Fitting a minibinder to a putative nickel-responsive regulator

An exposed beta sheet poses an awkward chemical problem: a binder must cover its greasy side chains without stranding the polar groups between them away from water. The site here, on a putative nickel-responsive regulator from unclassified Candidatus Bathyarchaeota, presented such a mixture of strands and adjoining loops.

The target sequence, possibly one domain of the protein: MTVISVSLTPELLERLDEFVARSGYSSRSEALRLAVRDSLAQYSLQGRQRGSVMATVTIISATRQSESHAGVMDLRNGFESLIFSNMHIHIEEGYCIEIFLVKGEAEKIMFFISRAKAVHGVREVNYTLTPLDQ

The starting 93-residue minibinder: MSSSDNDSKMEVKRKGDKLIITIKAKSERSVLFAAISVGELSKIIPVKRIKIKAEDLSPRLRKVAKKLGLDKEYRGKDVPKKLHKRILEYLKQ

Predicted structure:
Amino acid sequence: MTVISVSLTPELLERLDEFVARSGYSSRSEALRLAVRDSLAQYSLQGRQRGSVMATVTIISATRQSESHAGVMDLRNGFESLIFSNMHIHIEEGYCIEIFLVKGEAEKIMFFISRAKAVHGVREVNYTLTPLDQ
Amino acid sequence: MSSSDNDSKMEVKRKGDKLIITIKAKSERSVLFAAISVGELSKIIPVKRIKIKAEDLSPRLRKVAKKLGLDKEYRGKDVPKKLHKRILEYLKQ
């Protein structure tokens, strides 16, 4: 077991603590370990895969903003061949969540993710490798 | 248009510190995607309890949903780990 120290801005630390509390993780360390694991999965998409992979991409945006909704719809239409399934979820007057199941070459999936992050009104984009087609 | 638009549906109702998530799906792949989606959703929404129901499923798909734990109530913090484990176990058979 290796122990390390990291420096975080006060603002980022506050966001991390809110995430820990909301997500039900037992500690900052647990949350950080999972975040590192997810980042390494992203790295694996870039450097290891030459064939098709499947990923789950989660897009969180502000509720009912016409620009973000239209932008996410345009994203979906522009990447139809990559998208196997999607789920649109309304959570009261808070935010909308779109979850995409995508399959394709890692570079195309990374491009999709980067385009999702650029959509106006999108707050957060997360992704993980999906074990559905292994 | 897209073949991915409506193969599964998820309805989410929030009652205080509890989410009630209802899943409808027309294929095994869609049931699996719904399980993955519940796991992702539970990471985003901080609630104490999550109840998952599966409706309008064929008898075969209801068995799949049961294997994936989509007919249970959980502590919210447990959902990502427990559903991930069930998904992996399901895929090994």

All structures and changes in binding were computed, and none was checked by experiment. Each candidate was compared with the parent sequence, meaning the best design up to that point.

The first candidate combined E40H and P46T. Binder E40, in helix 1, grazed target T56, T58, I99 and T128, while loop residue P46 had no lasting partner. If these mutations were made, binding would probably be severely compromised. No reliable binding arrangement emerged, and the sparse original contacts did not explain the loss.

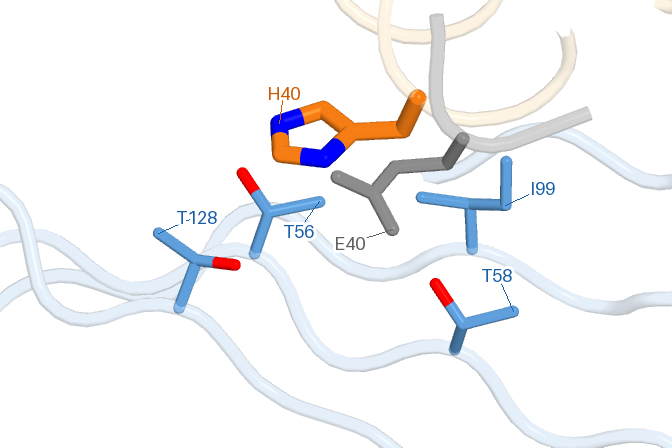
E40H is shown near target T56, T58, I99 and T128, with the old side chain gray, the new one orange and target residues blue. The close-ups each come from a single predicted structure, whose polar contacts are dashed; the text goes by what most predictions agree on, which may be fewer bonds.

Next came S8P, I87L and L91P. Binder loop residue S8 brushed target M87; in helix 3, I87 skimmed target P131 and L91 rested against it. The set was predicted to be affinity-enhancing and became the parent sequence. The binder shifted: P8 settled against target M87, D7 hydrogen-bonded to target S85 and L41 reached target I97. Binder L87 remained peripheral, and P91 had no steady contact. Proline may have stiffened the loop at position 8, though no mutation was isolated.

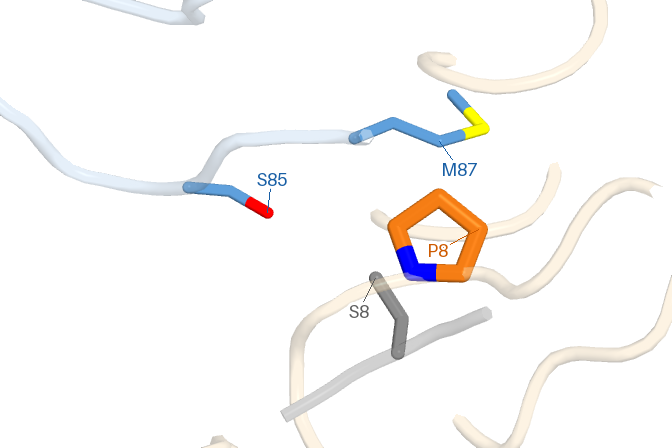
S8P is shown with target S85 and M87.

E40P, K81R and L88M changed a glutamate lightly touching target T58 and T128 and two helix 3 residues now off the interface. Adding them was expected to make binding weaker, so they were dropped. Binder R14 gained a salt bridge to target E93, but L41 lost target I97. Proline, lacking a backbone hydrogen-bond donor, may have disturbed helix 1.

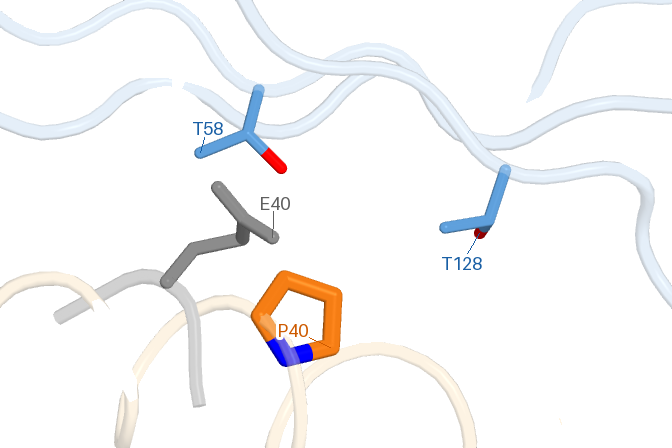
E40P is shown with target T58 and T128.

D7M, R29Q and L41M followed. Binder D7 hydrogen-bonded to target S85, while in helix 1, R29 lay against target F84 and L101 and L41 against target I89 and I97. With these changes, binding would probably suffer greatly. The complex could not be modelled with confidence; a lost hydrogen bond or altered packing could have been responsible.

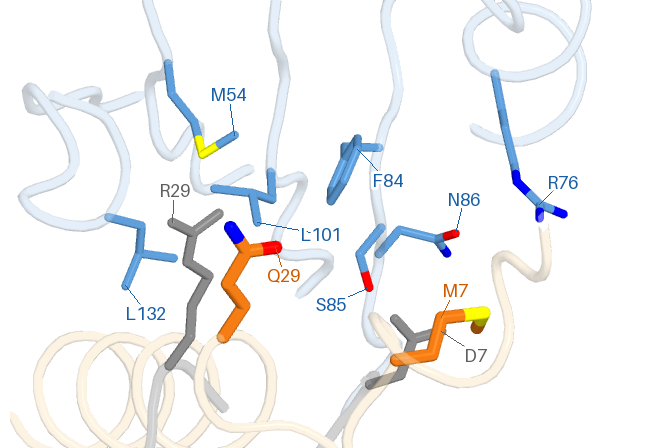
D7M and R29Q are shown with target residues including F84, S85 and L101.

V12D and K92L replaced a strand 1 valine covering target I89 and I91 and a helix 3 lysine hydrogen-bonded to the backbone of target P131. The pair was computed to be affinity-reducing. D12 only grazed target I89 and H90, and L92 touched target P131 without the bond. Placing a carboxylate beside isoleucines was plausibly costly.

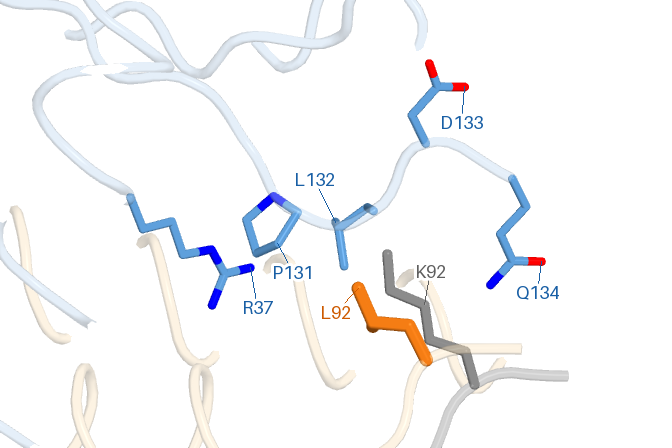
K92L is shown with target residues including P131, L132 and D133.

Another candidate joined D7M, at the hydrogen bond to target S85, with L32P and F33L in helix 1. L32 leaned on target L132, and F33 spanned target S85, N86, M87, I99, F100 and L101. These mutations were predicted to make binding much weaker. No dependable placement was found, perhaps because proline distorted the helix or leucine covered less than the ring had.

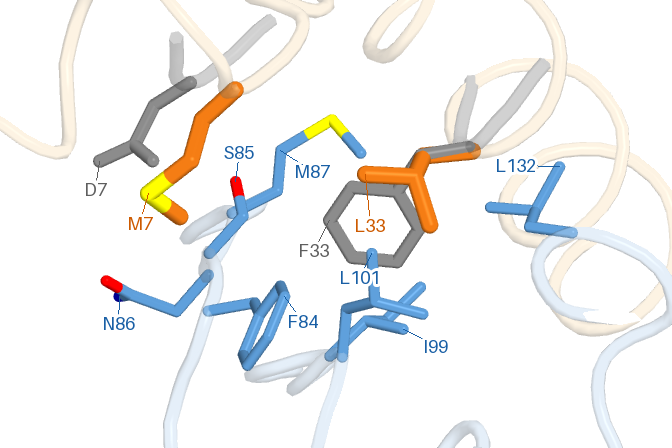
F33L and D7M, laid onto the earlier design's pose, are shown with target residues including S85, M87 and I99.

M10I and I45G altered a strand 1 methionine lying across target M87 and I89 and a loop isoleucine against target I91. If both were made, binding would probably be badly impaired. The binder's position became uncertain. Glycine removed a hydrophobic side chain outright, and branched isoleucine may not have matched methionine's reach.

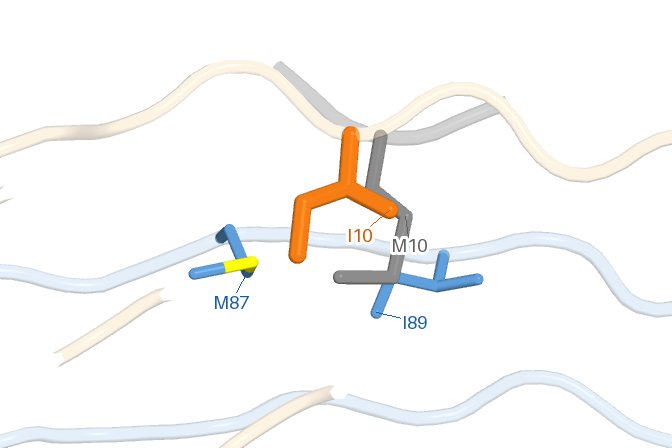
M10I is shown with target M87 and I89.

K9F, F33E and L88Q changed the ring spanning the target sheet and two residues without steady partners. The prediction was a large reduction in affinity. In a shifted complex, F9 met target M87 and E33 hydrogen-bonded to target S85, but E33 covered less of the sheet, and binder P8 and M10 left target M87. The new bond probably could not pay for burying a charge.

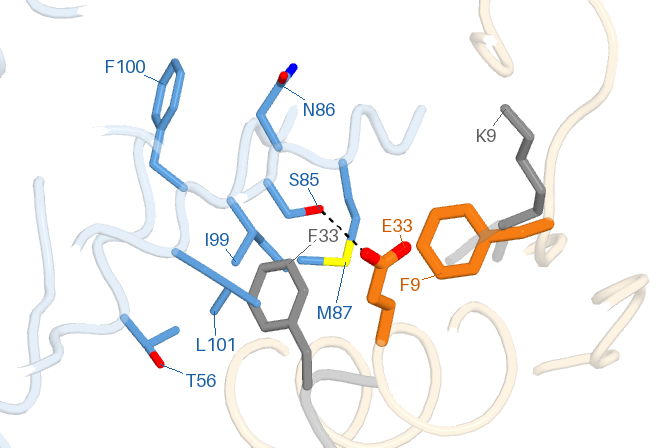
F33E and K9F are shown with target residues including S85, M87 and I99.

F33Y and K92E added a hydroxyl to that ring and reversed the charge of the lysine bonded to target P131. Adding them was expected to weaken binding sharply. No trustworthy complex resulted. The hydroxyl may have lacked room, or glutamate's inability to donate lysine's hydrogen bond may have mattered.

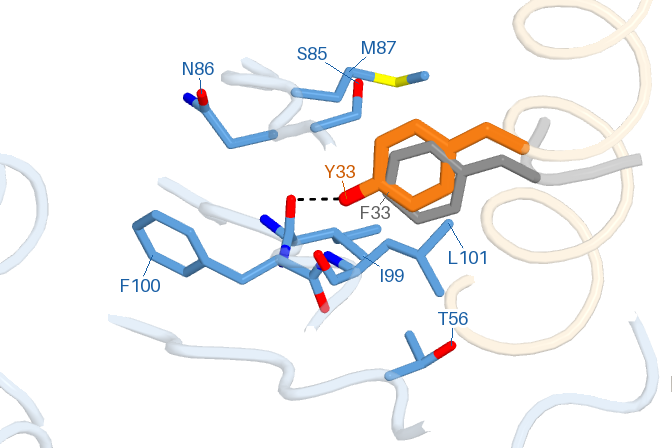
F33Y is shown with target residues including M87, I99 and L101.

S2N and L87A affected the fringe, where binder loop residue S2 brushed target R76 and binder L87 brushed target P131. With both made, binding would probably be improved, and this candidate became the parent sequence. N2 had no lasting partner, A87 skimmed target L132, and binder L88 gained target T130. The smaller alanine may have let helix 3 settle, but the contacts offered little explanation.

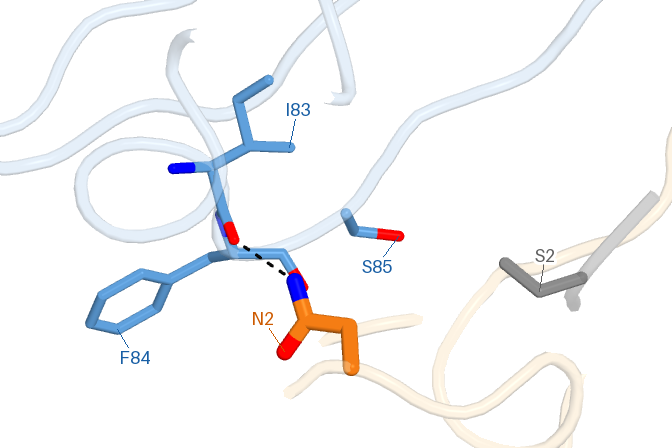
S2N is shown near target I83, F84 and S85, with the old binder laid onto the new pose.

M1S and P80L changed the terminal methionine, which grazed target E80, and a helix 3 proline off the interface. They were predicted to be roughly affinity-neutral and were not kept. S1 rested against target E80, while binder L80 found no partner, suggesting that these changes were too peripheral to matter.

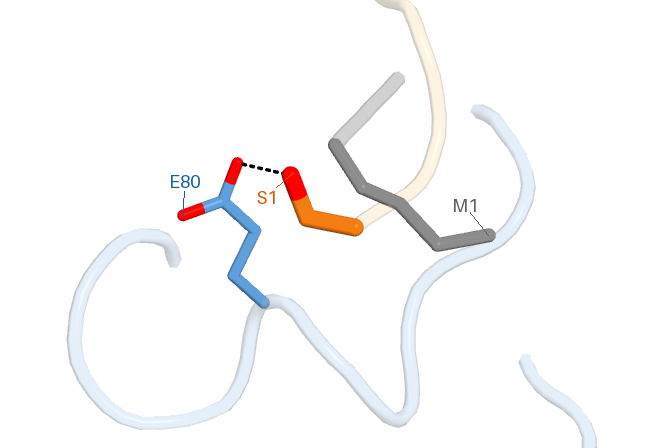
M1S is shown with target E80.

L41I and D78E were both conservative. Binder L41 contacted target I89 and I97, whereas D78, in helix 3, had no steady contact. Together they were expected to make binding far weaker. I41 kept target I89 but lost I97, and E78 stayed unengaged. Moving the branch toward the backbone may have spoiled the fit, although D78E could not be excluded.

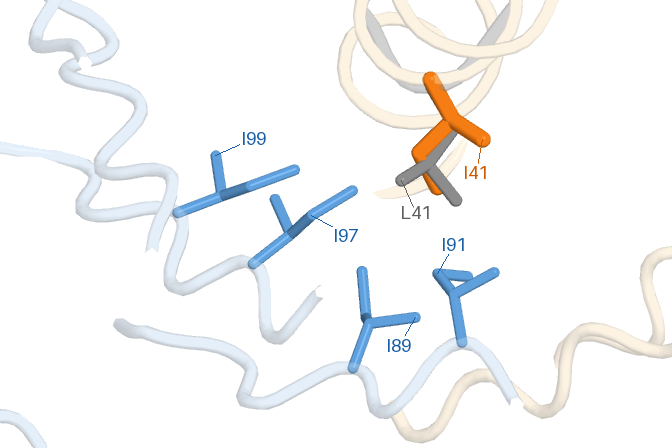
L41I is shown with target I89, I91, I97 and I99.

E40A and K81A trimmed the glutamate near target T58 and T128 and a noncontacting helix 3 lysine. If they were made, binding would probably be heavily compromised. A40 only brushed target T58, and the binder moved: I44 traded target I97 for T58, and R29 lost target L101. E40 may have helped position the helix despite its faint contacts.

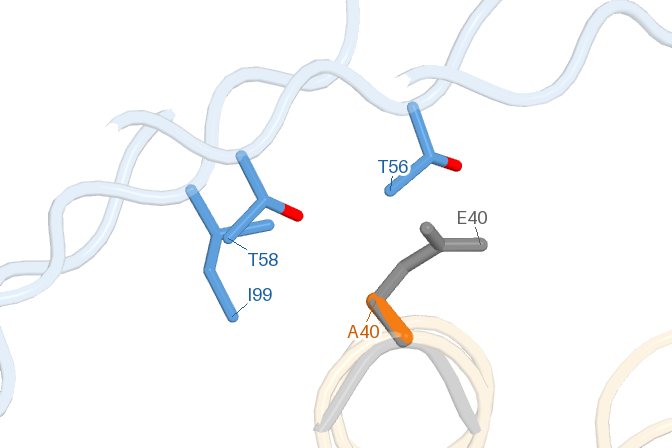
E40A is shown near target T56, T58 and I99, with the old binder laid onto the new pose.

P8L and K77N replaced the proline against target M87 and a helix 3 lysine with no regular partner. The pair was computed to be strongly affinity-reducing. No convincing arrangement remained, consistent with, though not proof of, a need for proline's rigidity in that loop.

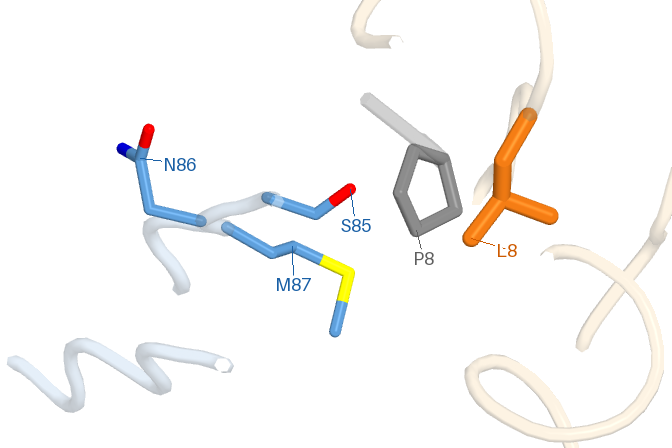
P8L is shown with target S85, N86 and M87.

D7T, F33N and I44F altered the aspartate bonded to target S85, the ring over the sheet, and a helix 1 isoleucine against target I60, Y95 and I97. Adding them was predicted to loosen binding greatly. The binder could not be placed reliably. Small, polar asparagine was a likely liability, but either companion could have contributed.

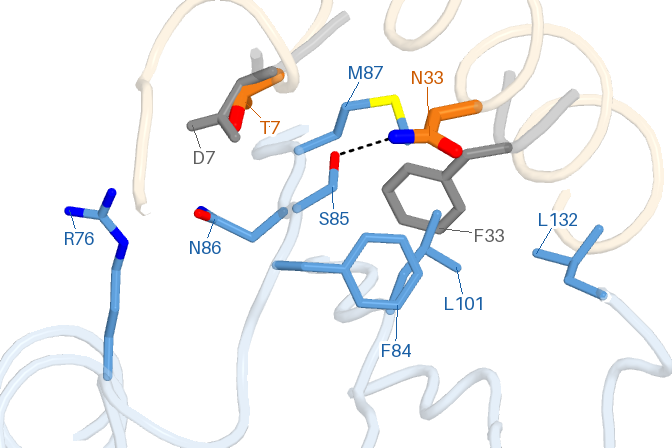
F33N and D7T are shown with target residues including S85, N86 and M87.

F33Q and L88M changed the same ring and the leucine now resting on target T130. With these mutations, binding would probably be much poorer. Yet in the shifted complex Q33 hydrogen-bonded to target S85 and the backbones of target N86 and I99, while binder strand 1 formed backbone bonds with target H88 and H90. Binder M88 merely grazed target M54, D7 lost its bond and V12 left target I89. Extra hydrogen bonds apparently did not replace hydrophobic burial.

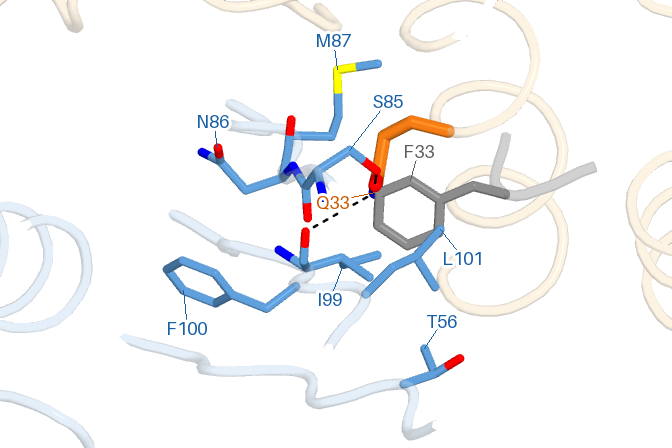
F33Q is shown with target residues including S85, N86 and I99.

N6Q and R29V replaced a loop asparagine making a backbone hydrogen bond with target S85 and the arginine against target F84 and L101. The pair was predicted to enhance affinity and became the parent sequence. Q6 skimmed target N86, M87 and H88, V29 retained target F84, and D7 now held target S85 through a backbone bond. Compact, uncharged valine may have suited this nonpolar spot, or the loop may have sat better.

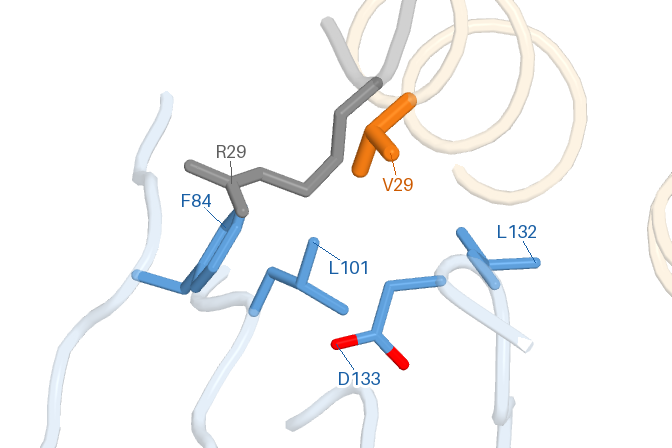
R29V is shown with target F84, L101, L132 and D133.

R14E and L32V changed a strand 1 arginine salt-bridged to target E93 and the leucine against target L132. Adding them was expected to make binding much weaker. E14 only brushed target I91 and E92; V32 kept its partner, but binder L88 lost target T130. Exchanging charge attraction for repulsion was a plausible cause.

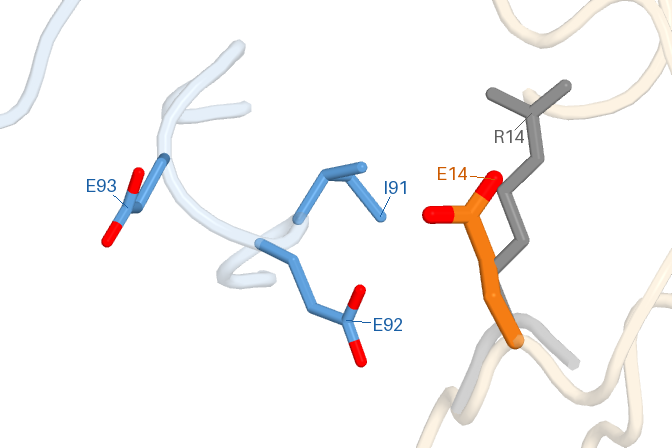
R14E is shown with target I91, E92 and E93.

L32I and F33G reshaped the leucine beside target L132 and deleted the ring over the sheet. If both were made, binding would probably be severely damaged. No credible complex emerged. Glycine likely left a cavity and loosened helix 1.

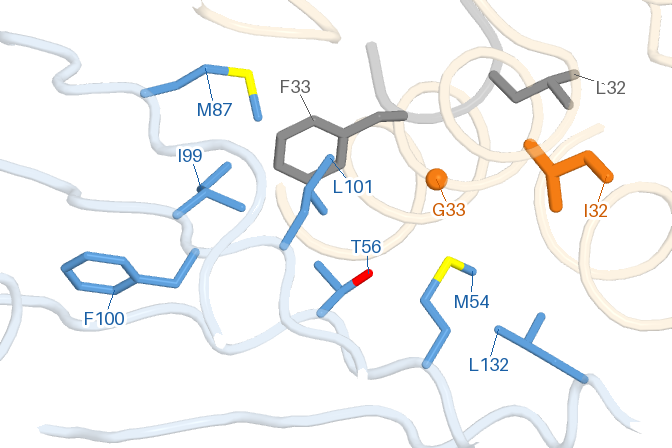
F33G and L32I are shown with target residues including M87, I99 and L132.

The best design carried S2N, N6Q, S8P, R29V, I87A (by way of leucine) and L91P. It was predicted to bind far better than the starting design, with a confidently modelled interface.

Its sequence: MNSSDQDPKMEVKRKGDKLIITIKAKSEVSVLFAAISVGELSKIIPVKRIKIKAEDLSPRLRKVAKKLGLDKEYRGKDVPKKLHKRALEYPKQ

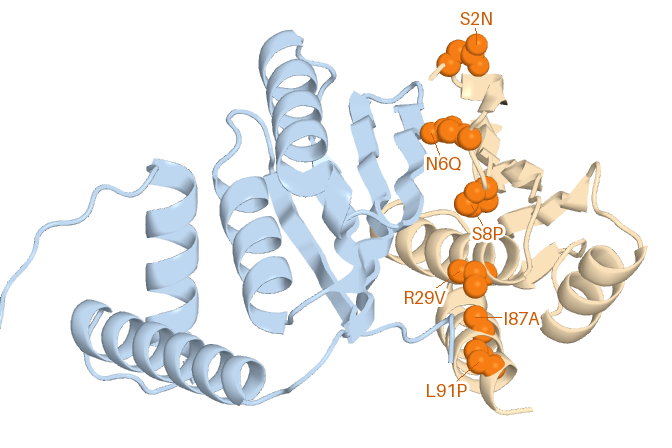
The final complex is shown with the target pale blue, the binder pale orange and side chains differing from the start as orange spheres.

The predictions favored a closely fitted hydrophobic face over the target sheet, although mutations always came in groups, so each residue's role remained an inference. Helix 1 carried much of that face: F33 over target M87, I99 and L101, L41 over target I89, I97 and I99, and I44 over target I60, Y95 and I97, supported by V29, L32 and I36. Binder M10, V12 and I45 extended the nonpolar cover along target M87, I89 and I91.

At the rim, the models favored proline at binder position 8 against target M87, a loop hydrogen bond to target S85, arginine at 14 opposite target E93, and retention of glutamate at 40. They argued against proline or glycine in helix 1, acidic residues at 12 or 14, even conservative swaps at 41, and above all replacing F33, since every candidate that did so fared far worse.